Substitutions in a minibinder against a calcium-binding protein

A phenylalanine on a helix of the target, a calcium-binding protein, offers its aromatic ring to the binder. Together with the adjoining methionine and hydrophobic residues on nearby strands and a loop, it forms a largely nonpolar site with several basic side chains around it. The starting design is a 68-residue helical minibinder. All structures and binding effects described here come from computed models of the complex, and none has been measured.

Target sequence: MAKSPQNKEAEYEKMLEEATVDCYGEEEEFLGVLCALEDNLKFPFDAIVLVRPVKIVGVDAKKSSLRAGIVMKARIDGCAKEQSAAVFMVDVADKGSENEKWLEWAKWWGRR

Starting binder sequence: SFRRALRQLEAIRATPAGRRRVRRRIEALRRQLREAGIDPPEDPDEDLAEFIAMLPEAIFEFLVASLQ

The predicted pose of the binder on its target:
């Protein structure tokens, strides 16, 4: 059953409310969103970033901030050095998965 | 760092093929920025340094890594 845009928006708002319970101000809200992602994403997962296949291996909490946005840890196949990728650049490979849902939720939150 | 990333990009685009690869990757990045609601930096064909200077470190570092 396809969801309407209003139903998706309402689901995303509920997810945000749950992630930010007892959060006050934008800094605490940001940390709540980061925690929700770390808790609900299943790492590692396959994705595409700037036309390259990568594995997303975590949230980079150290590099994530209100100014920088949400930053993910990524590994490019054949590259020993772990890279960082802004969440908006991450296209989850497994369409319809829970990981895609949470990633798209994070992108929606960043656009608000 | 910015200067290291810029040197690496200039080295890659020293050939015609490398120049095309860098251009296509920058076009892909600009599209993703627009889709995310972020007004992308100008894409001057001649001034790569200006374009990179306007990007956060995570973004320009990944741009370089994606081309290696």
């Amino acid at each position: 059953m396809a969801k309407s845009p209003q139903n998706k928006e309402a689901e995303y708002e509920k997810m945000l409310e749950e992630a930010t319970v007892d959060c006050y101000g934008e800094e605490e809200e940001f940390l709540g969103v980061l925690c929700a992602l770390e808790d609900n994403l299943k790492f590692p997962f396959d994705a595409i970033v700037l036309v390259r296949p990568v594995k997303i291996v975590g949230v980079d909490a150290k590099k994530s901030s209100l100014r920088a946005g949400i930053v993910m840890k990524a590994r490019i196949d054949g590259c020993a050095k772990e890279q960082s990728a802004a969440v908006f650049m991450v296209d989850v490979a497994d369409k319809g998965s829970e990981n895609e849902k949470w990633l798209e939720w994070a992108k929606w939150w960043g656009r608000r | 760092s910015f200067r290291r990333a810029l040197r690496q990009l200039e080295a890659i685009r020293a050939t015609p093929a490398g120049r095309r690869r860098v251009r296509r990757r920058i076009e892909a990045l600009r599209r993703q920025l627009r889709e995310a609601g972020i007004d992308p930096p100008e894409d001057p064909d001649e001034d790569l340094a200006e374009f990179i200077a306007m990007l956060p470190e995570a973004i320009f570092e990944f741009l370089v890594a994606s081309l290696q």

The binder initially engages the target through its second and fourth helices. On the second, R25 and L29 lie against the target's L50 loop, while Q32, L33 and A36 gather around target F88. On the fourth, I59 meets target F88 and M89, F62 rests on the neighboring strands and loop, A65 touches target Q83, and S66 makes a backbone hydrogen bond to target R52. Each trial is compared with the template, meaning the best design up to that point.

Trial 1 makes the substitution F62L, and the variant is predicted to associate with the target far less readily than the template. In the fourth helix, F62 lies against target V49, L50, V54, I76, Q83 and A85. With leucine there, the binder has no reliably modelled position on the target. Leucine is also hydrophobic, so the loss suggests that this patch needs the size or flat shape of the ring.

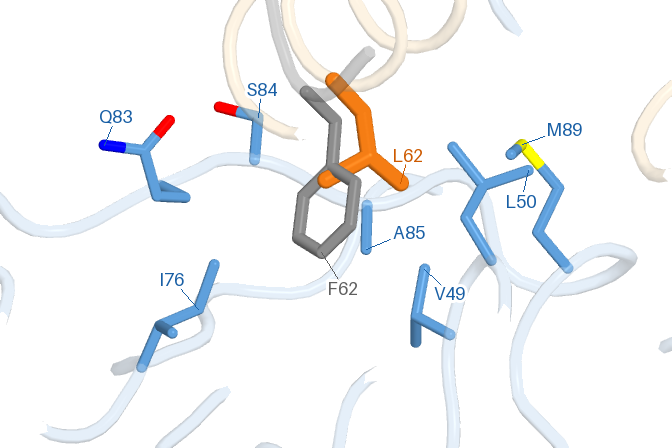
F62L near target V49, L50, I76, Q83, S84, A85 and M89, with the old side chain in gray, the new one in orange and target residues in blue. Dashes in these pictures mark polar contacts in a single prediction; the description keeps to bonds found in a majority of the models.

In trial 2, R24E+E35D likely favors complex formation, and the variant becomes the template. Both positions lie in the second helix. Neither arginine nor glutamate at 24 holds a steady contact, and shortening E35 removes only a glancing approach to target R111, so contacts do not explain the gain. Reducing the positive charge of this arginine-rich helix may suit a site bordered by basic residues, but this trial cannot separate the two substitutions.

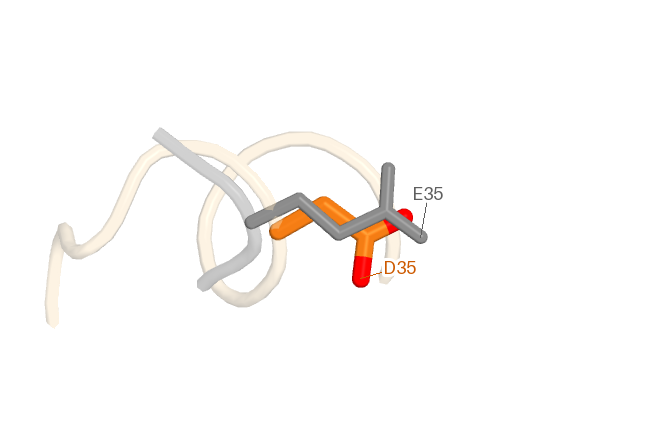
The E35D substitution, with no target residue near enough to be drawn.

Trial 3 introduces L29M, which ranks far below the template for predicted binding. L29, in the second helix, spans target L50 and M89. Methionine keeps L50 but loses M89, and a new contact between binder I59 and target A86 does not compensate. The compact, branched leucine probably fills the space between these target residues better than a flexible, unbranched chain.

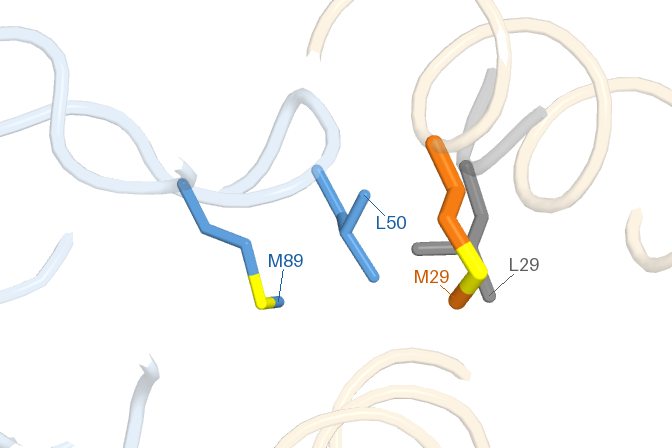
L29M beside target L50 and M89.

Trial 4 combines L29Q+I38V, and the variant is expected to associate much less readily than the template. Glutamine places a polar amide where L29 meets target L50 and M89, while valine shortens the binder loop residue that touches target F88. No dependable docking arrangement emerges. Either change could weaken hydrophobic packing, and their effects cannot be told apart.

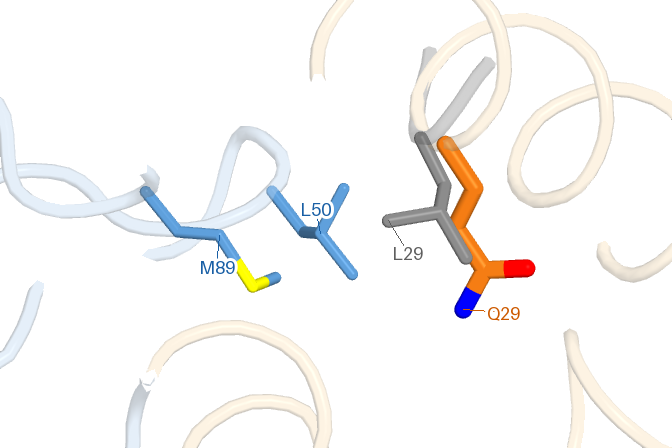
L29Q near target L50 and M89, with the variant superimposed on the earlier design's pose.

In trial 5, Q32K likely disfavors complex formation strongly. Q32, in the second helix, rests on target M89 and hydrogen-bonds to its backbone, whereas the lysine variant yields no trustworthy placement. Losing the amide may remove an interaction that this template depends on, but without a reliable model the cause is uncertain.

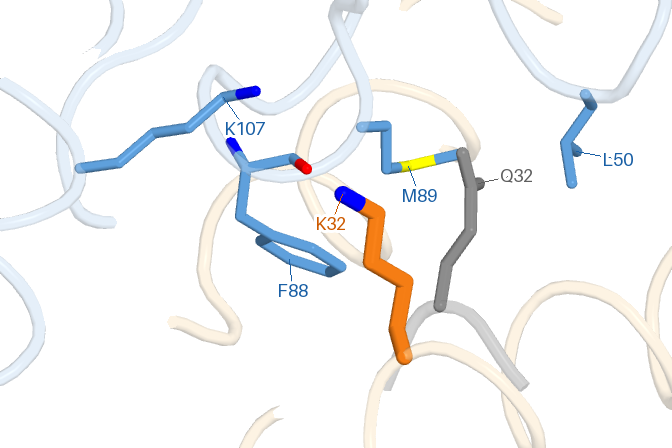
Q32K near target L50, F88, M89 and K107, with the variant overlaid on the earlier design's pose.

Trial 6 tests D35E+A49G, which ranks about level with the template for predicted binding. Neither binder position, 35 in the second helix or 49 in the third, engages the target steadily before or after the change. Glycine generally destabilizes helices, but no net cost is apparent here. The template is retained.

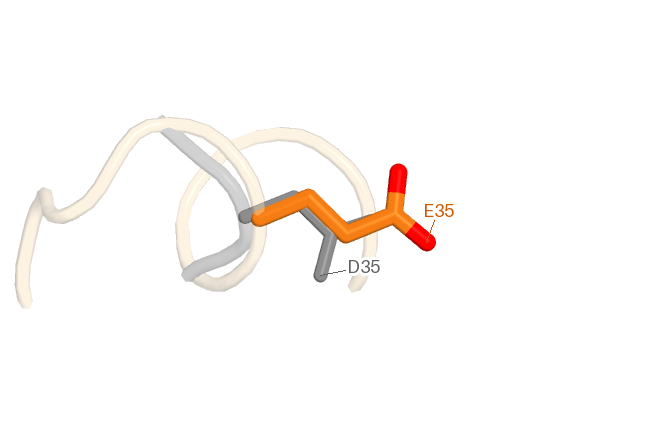
The D35E substitution, which has no target residue within drawing range.

Trial 7 pairs R25Y+I59F, and the modelled variant associates far less readily than the template. R25, in the second helix, lies along target L50 and V51, close to the like charge of target R52. I59, in the fourth, sits against target F88 and M89. With both replaced, the binder cannot be placed with confidence, even though tyrosine removes the charge pairing. One or both rings may be too bulky or rigid for these positions.

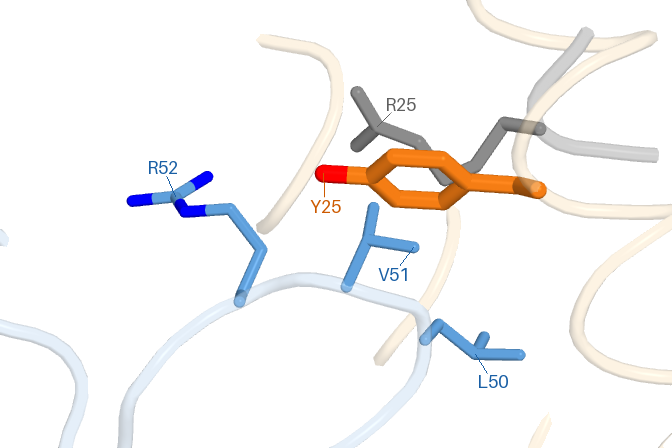
R25Y beside target L50, V51 and R52.

In trial 8, D35E alone likely leaves complex formation essentially unaffected, and the template stands. The longer glutamate only grazes target R111, which aspartate does not steadily reach. Because this variant differs from the starting design by R24E alone, it suggests that R24E accounts for the predicted gain in trial 2.

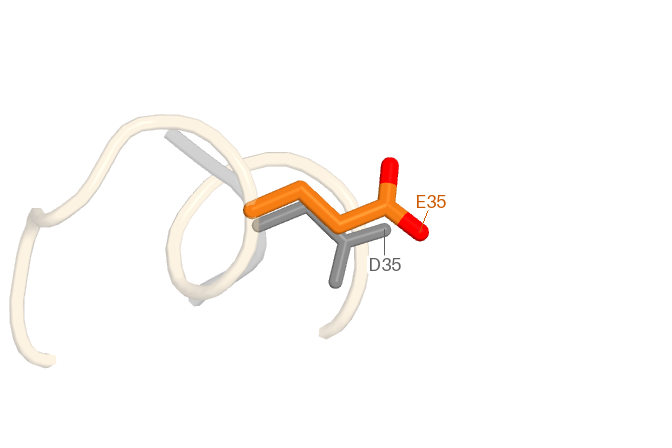
D35E as a single substitution, with no target residue close enough to appear.

Trial 9 applies F62L to the current template, and the variant ranks far lower for predicted binding. This time a complex can be modelled. Leucine keeps target V49, L50, Q83 and A85 and picks up M89, but loses I76. Elsewhere, binder S66 gains target L50 and binder Q68 forms a backbone hydrogen bond to target R52. These additions do not rescue the design, consistent with a need for the ring's reach toward I76.

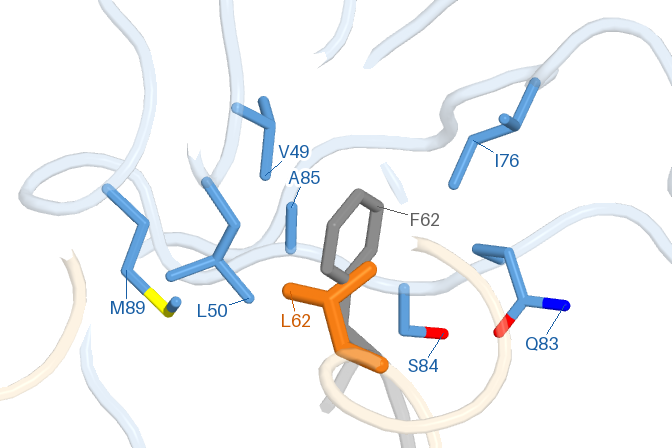
F62L among target V49, L50, I76, Q83, S84, A85 and M89.

Trial 10 introduces A58F, and the variant is predicted to associate more readily than the template, which it replaces. A58, one turn from F62 in the fourth helix, touches only target V71. Phenylalanine keeps that contact and extends to target K63, S84, A85 and A86. The short side chains on this strand probably leave room for a ring to cover surface that alanine cannot reach. Binder R25 also gains a hydrogen bond to the backbone of target L50, while binder I59 loses touch with target F88.

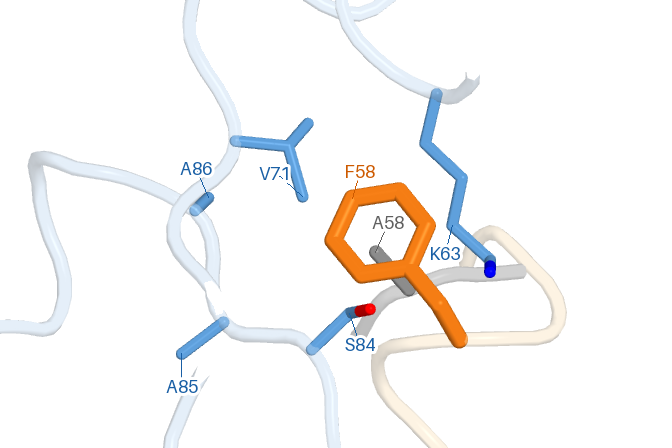
A58F among target K63, V71, S84, A85 and A86.

In trial 11, I59S likely disfavors complex formation by a wide margin. Serine still touches target M89, as isoleucine does, but neighboring contacts shift. Binder F58 loses target A85 and A86, and binder F62 loses A85, while binder L29 and P56 come against target F88. Isoleucine appears to supply nonpolar bulk that keeps the fourth helix seated, which a small polar residue cannot do.

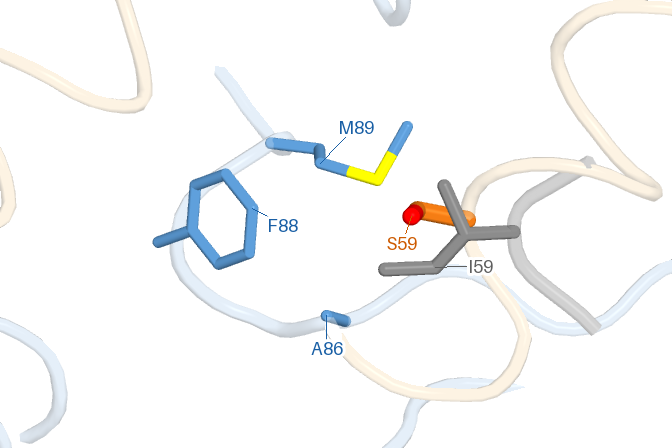
I59S near target A86, F88 and M89.

Trial 12 tests F62N, which falls far below the template in predicted binding. The ring's packing against target V49, L50, V54, I76, Q83 and A85 gives way to a model with no settled binder position. Asparagine is both smaller and polar. Taken with the leucine variants, this points to a requirement for a large hydrophobic side chain.

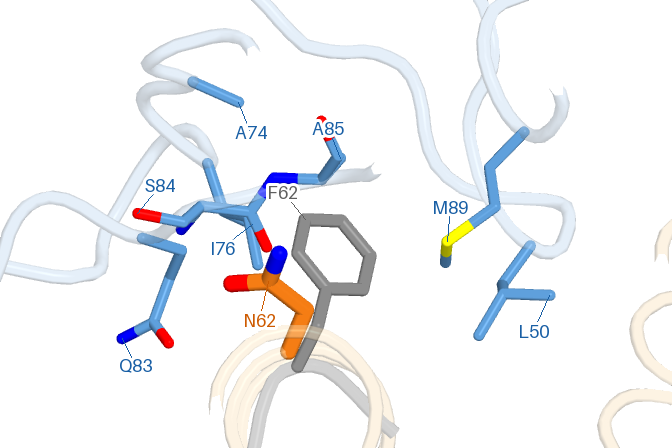
F62N near target L50, A74, I76, Q83, S84, A85 and M89, with the variant laid over the earlier design's pose.

Trial 13 makes the substitution A28G, and the variant is expected to associate about as readily as the template, which is kept. A28, in the second helix, only brushes target L50 and V51, and glycine still brushes L50. Binder L29 and L63 lose target L50, and binder F62 loses target V54, without an evident penalty. The alanine methyl group therefore seems to contribute little.

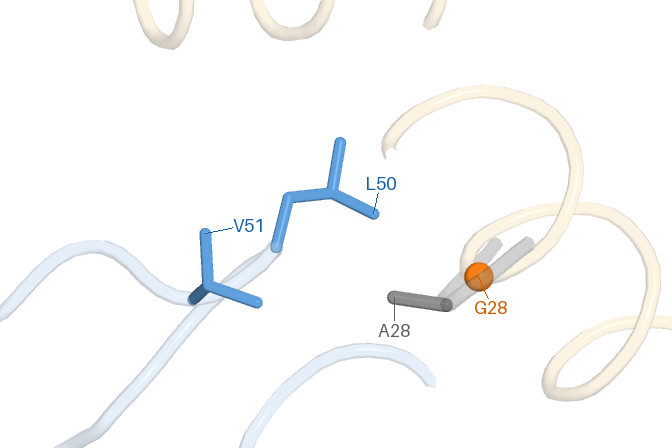
A28G beside target L50 and V51.

In trial 14, Q32K likely favors complex formation, and the variant becomes the template. Lysine gives up the hydrogen bond to the backbone of target M89, but its aliphatic stem stays against target F88 and M89 and its amine forms a salt bridge with target D91. That bridge plausibly outweighs the nearby positive charge of target K107. Binder A28 settles onto target L50, while binder F62 loses target A85 and binder L63 loses target L50. The template here differs from that of trial 5 only by A58F, so the added ring may steady the complex enough for lysine to be useful.

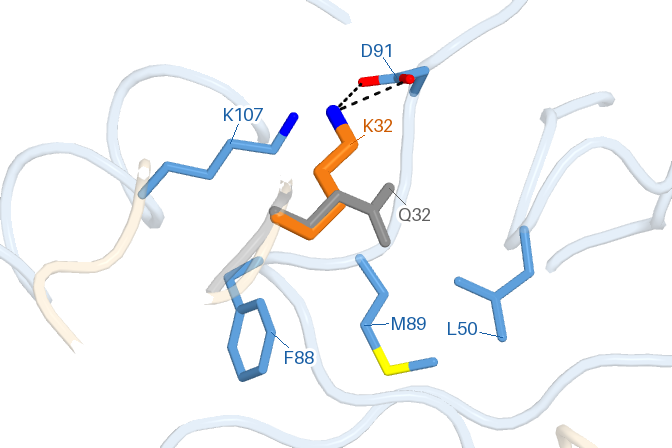
Q32K among target L50, F88, M89, D91 and K107.

Trial 15 introduces L33R, which ranks far beneath the template for predicted binding. L33, in the second helix, lies against target F88, and the arginine variant has no convincing bound arrangement. A long, charged side chain probably disrupts the nonpolar packing around that ring.

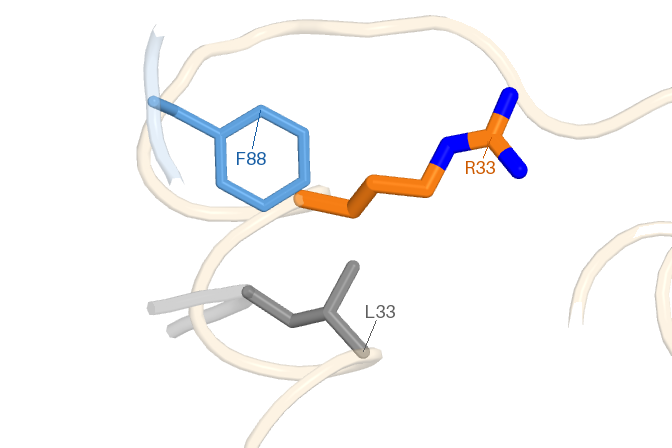
L33R next to target F88.

Trial 16 tests A65L, and the variant is predicted to associate much less readily than the template. Like alanine, leucine at this fourth-helix position touches target Q83, and it adds a backbone hydrogen bond to target R52. Binder I59 also gains target A86 and F88. However, binder E24 loses a contact with target V51, R25 loses its hydrogen bond to target L50, and F58 loses target A85. These distant changes suggest that the extra bulk shifts the binder as a whole.

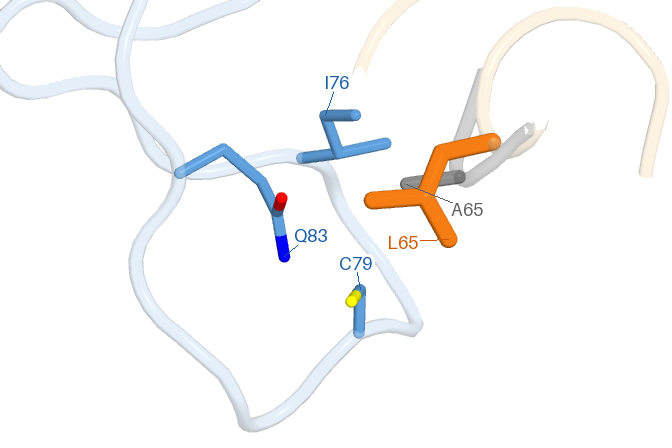
A65L near target I76, C79 and Q83.

The best design overall is the trial 14 variant, which carries R24E+Q32K+E35D+A58F. It ranks far above the starting design for predicted binding, and its interface is modelled with confidence.

Final binder sequence: SFRRALRQLEAIRATPAGRRRVRERIEALRRKLRDAGIDPPEDPDEDLAEFIAMLPEFIFEFLVASLQ

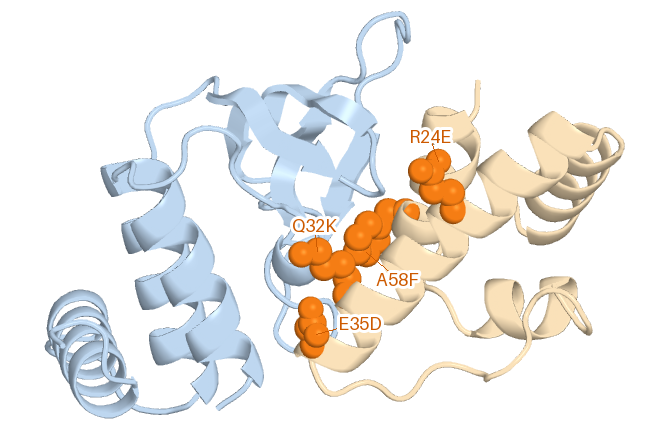
The final complex, with the target in pale blue, the binder in pale orange and side chains that differ from the start as orange spheres.

For this target, the predictions favor two aromatic residues on the binder's fourth helix, with F62 over target V49, L50, V54 and I76, and F58 over target V71 and the S84 to A86 strand. They also favor branched hydrophobic side chains around target M89 and F88, namely L29, L33 and I59, and a small residue at binder position 65 opposite target Q83. Lysine at binder position 32, reaching target D91, is favored only in the design that already has F58. Glutamate appears preferable to arginine at binder position 24, and R25 lies along the target's L50 loop, although its contribution is not isolated. Binder positions 28, 35 and 49 tolerate the small changes tried. The models argue against shrinking F62, exchanging L29 for methionine, placing polar or charged residues at 59 or 33, and adding bulk at 65.